Q: What stands out at the binding site on this target, an RCK C-terminal domain-containing protein from Halobacteria?

A: A tryptophan, set among largely hydrophobic strands with charged residues nearby. The structures and outcomes here all come from computation, and none from experiment.

Q: The target sequence is: MDVSETDLPGVGKRFEVALEEGGVAVVVIHNSGRRELFYRESPDADGEELLDLTDRESRVVGSILEGAFFQPVRTESPEATLGEDVILEWYTLDDEDPIVGEPLEESDIRGRTGATIIAVERGEEVFPSPEADFTLRAGDVAVAVGTRENQRRLEELLA

The starting design, an 86-residue minibinder, is: SRRRRLRFRYMLIKMIQVIQEILQEAKENGEEVLTVEEIAEIVAEEMKDEIDEYFKDSEDEDEVFEELYEIVAEIYETETEYLKEQ

Predicted starting complex, target first:
Amino acid sequence: MDVSETDLPGVGKRFEVALEEGGVAVVVIHNSGRRELFYRESPDADGEELLDLTDRESRVVGSILEGAFFQPVRTESPEATLGEDVILEWYTLDDEDPIVGEPLEESDIRGRTGATIIAVERGEEVFPSPEADFTLRAGDVAVAVGTRENQRRLEELLA
Amino acid sequence: SRRRRLRFRYMLIKMIQVIQEILQEAKENGEEVLTVEEIAEIVAEEMKDEIDEYFKDSEDEDEVFEELYEIVAEIYETETEYLKEQ
Repeated sequence: MDVSETDLPGVGKRFEVALEEGGVAVVVIHNSGRRELFYRESPDADGEELLDLTDRESRVVGSILEGAFFQPVRTESPEATLGEDVILEWYTLDDEDPIVGEPLEESDIRGRTGATIIAVERGEEVFPSPEADFTLRAGDVAVAVGTRENQRRLEELLA
Repeated sequence: SRRRRLRFRYMLIKMIQVIQEILQEAKENGEEVLTVEEIAEIVAEEMKDEIDEYFKDSEDEDEVFEELYEIVAEIYETETEYLKEQ
């Protein structure tokens, strides 16, 4: 699959992905964190804007597209309730986050939020069930389990 | 790799759904709650393909099992605490 990347000085970066069923998906990531998604029917066509997302919206949509929330599987009963208030969330850490640089035991995330870190994604590696001495870094993606309230508190801690 | 990270995310999402379904049904029926060990066995059976695919390059099956078990235990503990407060 071909992906091309173009710097847009002063604006951000543009990524173009040739689609298997035809056309090109174009994503512009602005320096502000905003994302614009375009579709071109052919490489020479003008792009049609499909979505204009905030940073927060793009993280939610991206997680859904990656399958973080749901994979399409036909259930035996459409009325079945699946995990209503205990959820997983993915948090990208930056160097301003207070828990970066500390071992998990020192951050006391569970005591402060009720959420539990069950995995860390670092670049292309995954660290399931990180030990108490695991030290978070900027750029890590922390995977947390907890109620929606737990996650809200964790998001506030990271903000 | 990017594909391995995505398979891991998918595995976690399905795992929490399986665990929640089992525990919520037990509560609704007034049945005894399965132990974490029983839940882990069910997860291993129902999600064998997903687990095998994610861990296919791992050389240490015992380490794989312990990491998976610890994740199951955390989800189990969180869900059972939530249901107890309902």

How do they meet?

A: The binder's first helix lies across the target's strands, with R9 and I13 against that tryptophan, W90. Its third helix runs past the target's P128, I118 and V86.

Q: Explain what the first step, E67I, does to predicted binding.

A: It impairs it greatly. The binder's E67, in helix 3, rests on the target's P128 and makes a backbone hydrogen bond with S129. Isoleucine keeps only the proline contact, although the binder's E70 now bonds to S129. A polar side chain may suit this edge better.

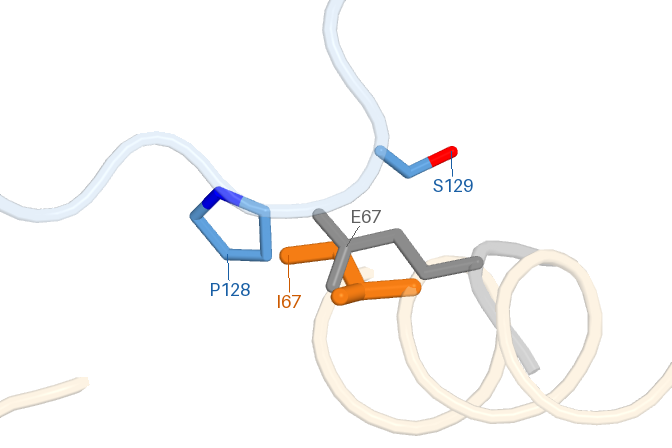
E67I beside the target's P128 and S129, with the old side chain gray, the new one orange and target residues blue. The close-ups each come from a single predicted structure, whose polar contacts are dashed; the text counts only contacts that most of the models share.

Q: Good or bad for predicted binding: Y54V?

A: Good. This helix 2 tyrosine only grazes the target's V126 and P128, and valine makes no lasting contact. The binder shifts, its F55 meets P128, and its E70 hydrogen-bonds to S129. Removing the bulky ring may let it settle better. Y54V carries forward.

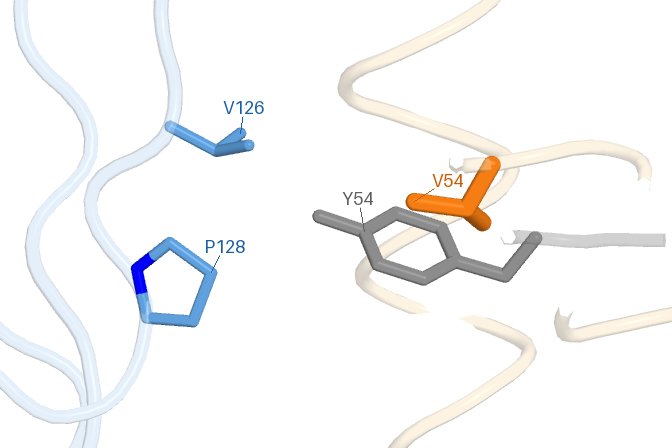
Y54V with the target's V126 and P128.

Q: Is R4E a predicted upgrade?

A: No, a large downgrade from the best design so far. In helix 1, R4 just brushes the target's V126, and glutamate loses even that. The binder moves, and its E70 lets go of S129. Reversing the charge may be unwelcome near the target's acidic E121 and E124, though the contacts don't establish this.

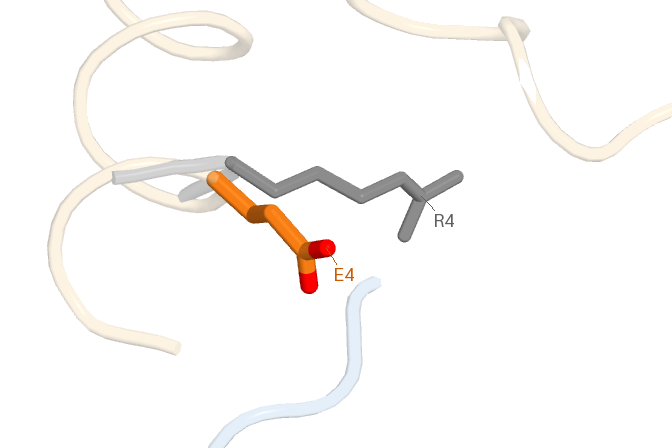
R4E, with no target residue close enough to draw.

Q: Hypothetically, would F8I make this binder worse at binding the target or better?

A: Much worse, by prediction. From helix 1, the F8 ring spans the target's A119, V126 and P128. Isoleucine reaches only V126, the pose changes, and the binder's R9 stops packing on E121. The patch seems to need a broad side chain.

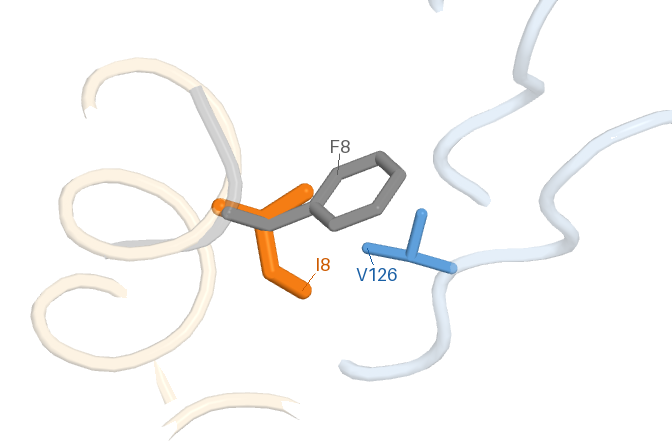
F8I with the target's V126.

Q: What does E28D do to modelled binding?

A: It impairs it. Neither acid at this helix 1 position holds a contact with the target. The binder shifts and its R3 gains a salt bridge with the target's E48, so the contacts don't explain the decline.

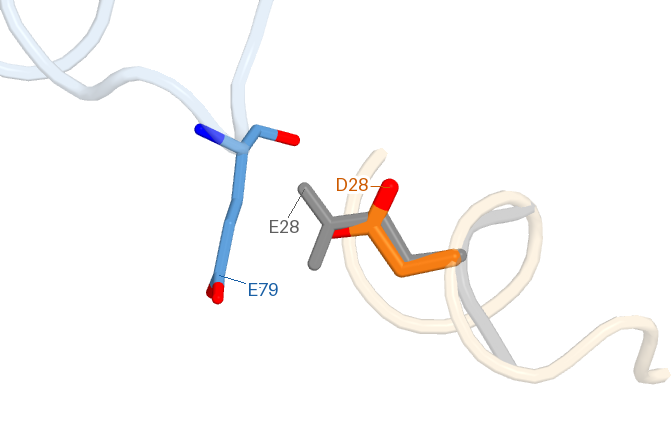
E28D with the target's E79.

Q: Is E74Q good or bad in the predictions?

A: Very bad. E74, in helix 3, forms a salt bridge with the target's R110 and packs against T116 and I118. Neutral glutamine keeps the packing but loses the bridge. As the binder moves, its hydrogen bonds from E70 to S129 and from Y82 to D85 go too. With the shape so similar, charge is probably what matters.

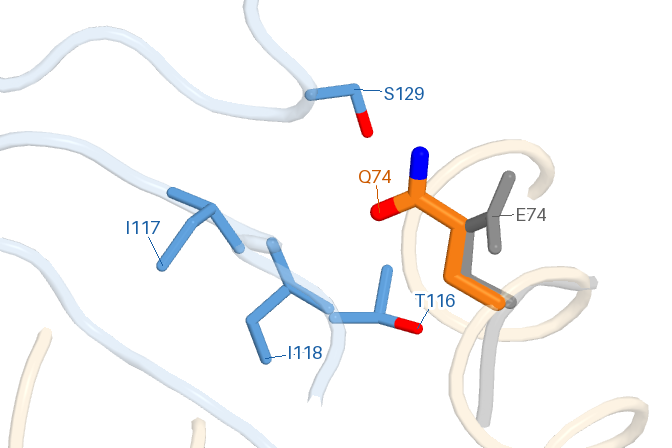
E74Q with the target's T116, I117, I118 and S129.

Q: Does R9F come out as an upgrade?

A: No, a steep predicted downgrade. This helix 1 arginine lies against the target's W90 and forms a salt bridge with E121. With phenylalanine, no reliable binding arrangement emerges. A ring could in principle pack on tryptophan, but it cannot answer the glutamate's charge, which is the likely problem.

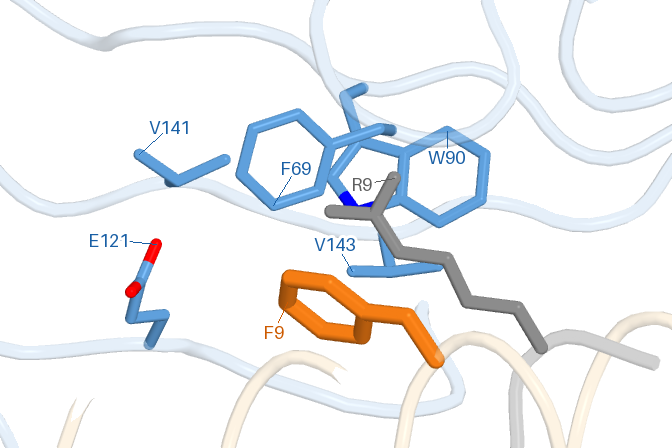
R9F with the target's F69, W90, E121, V141 and V143.

Q: Would L12F make the binder worse or better?

A: Far worse, the predictions say. L12, in helix 1, sits against the target's I118, while the phenylalanine variant cannot be placed on the target with confidence. The ring may not fit the space that leucine fills.

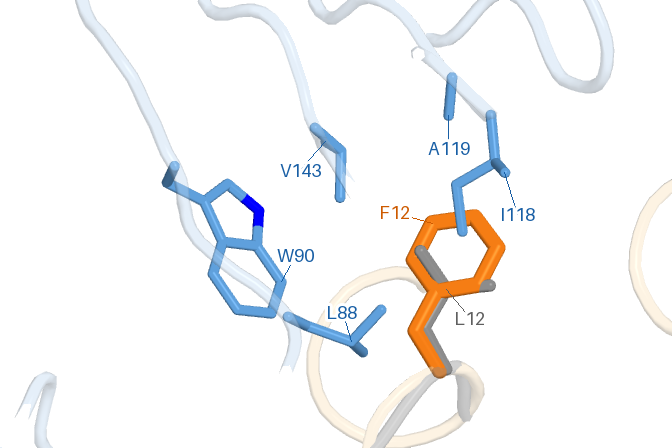
L12F laid onto the earlier pose, with the target's L88, W90, I118, A119 and V143.

Q: Explain the effect of E67M.

A: It sharply impairs predicted binding. In the best design so far, E67 just packs on the target's P128, and methionine does the same, so no lost contact accounts for this. Isoleucine and methionine both remove the charge, which suggests a preference for glutamate here.

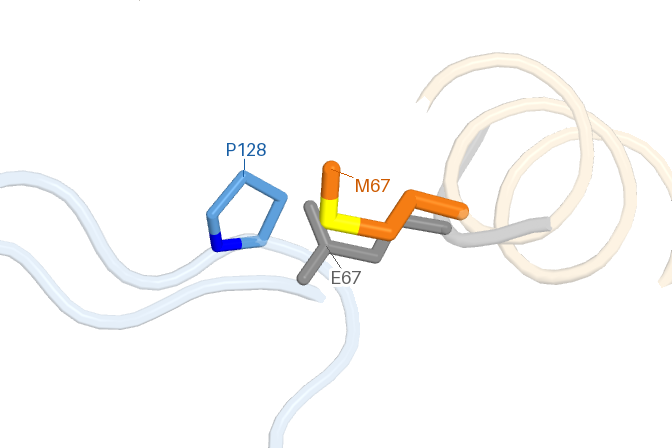
E67M with the target's P128.

Q: Good or bad: R7M?

A: Good, as computed, and it carries forward alongside Y54V. Neither arginine nor methionine at this helix 1 position stays in touch with the target, so the contacts offer no explanation. The substitution might ease repulsion within the binder's arginine-rich first turns.

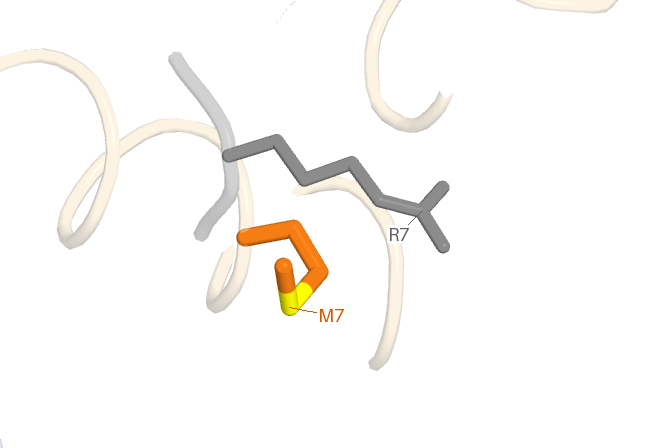
R7M, with no target residue near enough to show.

Q: Is F55H an upgrade?

A: No, a predicted downgrade. F55, in helix 2, has leaned on the target's P128 since Y54V. Histidine loses that contact, and the binder's I71 comes away from I118. The smaller, more polar ring is probably a poorer partner for proline.

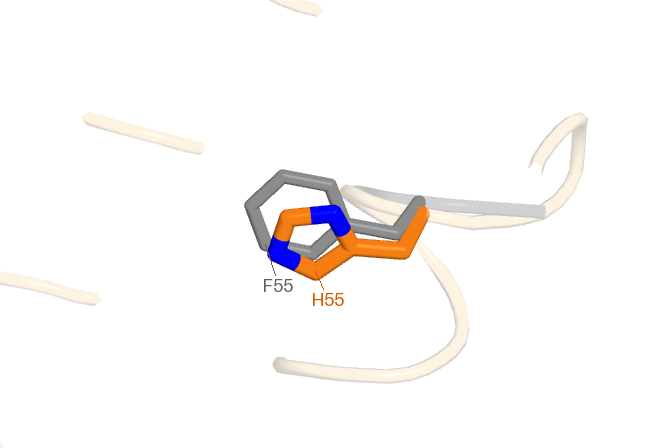
F55H, with no target residue within drawing range.

Q: Hypothetically, is the binder worse or better with F8L?

A: It is expected to be much worse. Leucine keeps phenylalanine's contacts with the target's A119 and V126 but misses P128. The pose shifts, and new packing elsewhere, including the binder's L12 on V143, doesn't compensate. Both aliphatic replacements lose the proline, so the ring's reach appears important.

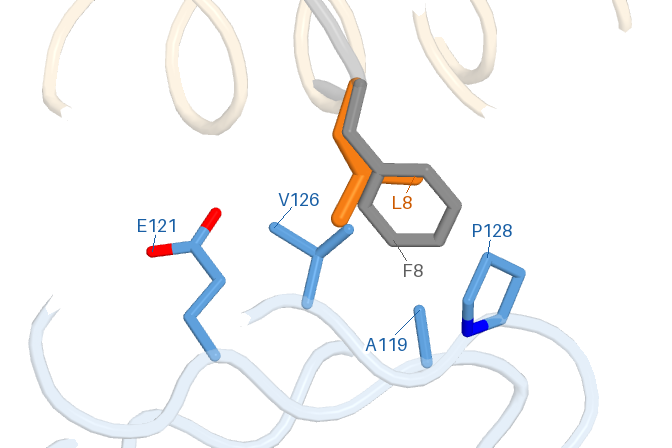
F8L with the target's A119, E121, V126 and P128.

Q: What does Q20R do to binding?

A: It is predicted to impair it severely. Q20, in helix 1, hydrogen-bonds to the backbone of the target's V86. Arginine keeps that bond, but the binder's I16 loses I87 and its I71 loses I118, while its E81 gains a salt bridge with R110. The larger side chain may disturb the surrounding packing.

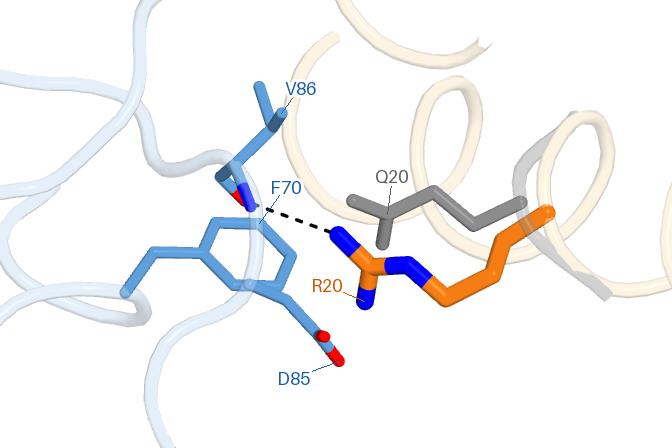
Q20R with the target's F70, D85 and V86.

Q: Good or bad for binding: L12I?

A: Very bad, computationally. Leucine's contact with the target's I118 gives way to a complex with no dependable pose. Isoleucine is the same size but branches closer to the backbone. Taken with L12F, this suggests that the position needs leucine's particular shape.

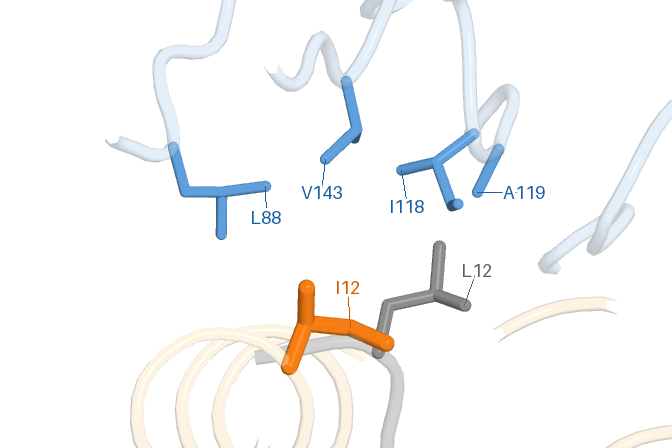
L12I with the target's L88, I118, A119 and V143.

Q: Is Q20Y an upgrade?

A: No, a major downgrade in the predictions. Tyrosine trades the hydrogen bond to the target's V86 backbone for packing on G83 and E84, and the binder's I71 leaves I118 and P128. Since arginine keeps the bond and also fares poorly, excess bulk is the likelier shared cause.

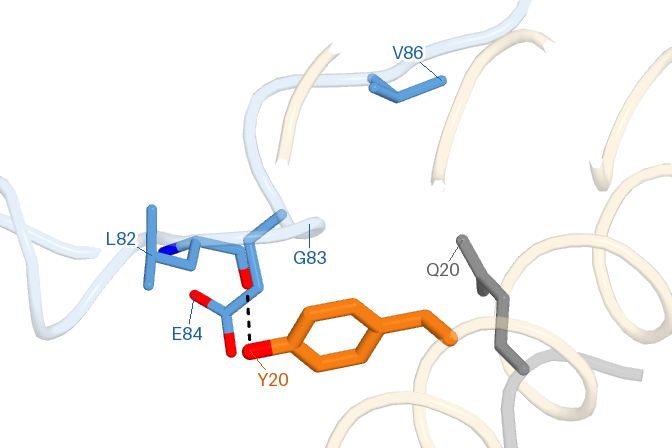
Q20Y with the target's L82, G83, E84 and V86.

Q: Would Y82N make binding worse or better?

A: Far worse, as modelled. The binder's Y82, late in helix 3, covers the target's E84, D85 and V86. Asparagine touches V86 and T147 instead, the pose changes, and the binder's I71 loses I118 and P128. A small amide probably cannot cover that loop as the ring does.

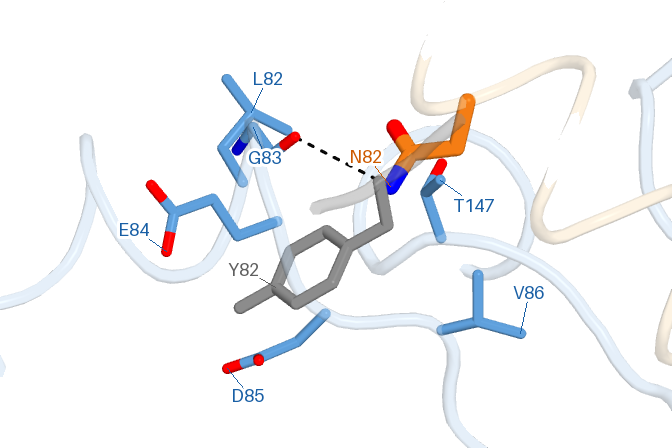
Y82N with the target's L82, G83, E84, D85, V86 and T147.

Q: Which design comes out best overall?

A: The one carrying R7M/Y54V. It is predicted to bind better than the starting design, with a confidently modelled interface, although neither new side chain holds a contact with the target.

Its sequence is: SRRRRLMFRYMLIKMIQVIQEILQEAKENGEEVLTVEEIAEIVAEEMKDEIDEVFKDSEDEDEVFEELYEIVAEIYETETEYLKEQ

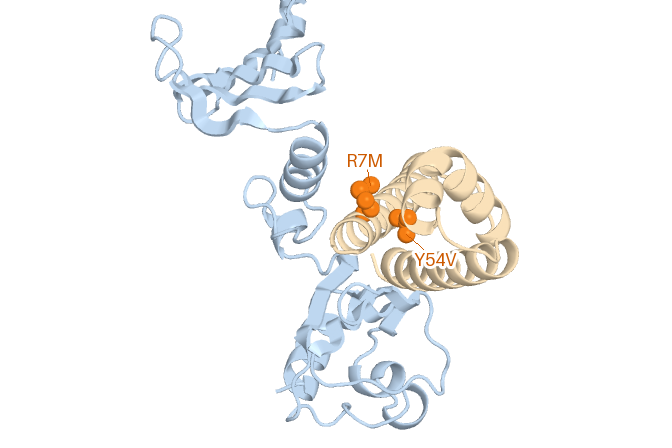
The final complex, with the target pale blue, the binder pale orange and the R7M/Y54V side chains as orange spheres.

Q: So what does this target want from a binder?

A: The predictions favor closely fitted hydrophobic packing flanked by matched charges. On the binder, that means phenylalanine at 8 across the target's A119, V126 and P128, leucine at 12 against I118, and phenylalanine at 55 on P128. Arginine at 9 pairs with the target's E121 beside W90, and glutamate at 74 pairs with R110. Glutamine at 20 bonds to the target's V86 backbone, and tyrosine at 82 covers E84 to V86. The binder's I13, I16, I71 and T78 add packing, though no step substitutes them.

At the margins, the predictions favor valine over tyrosine at 54 and methionine over arginine at 7. They argue against neutralizing either salt bridge, shrinking the rings at 8, 55 or 82, reshaping 12 or enlarging 20. They also disfavor hydrophobic side chains at 67, glutamate at 4 and aspartate at 28.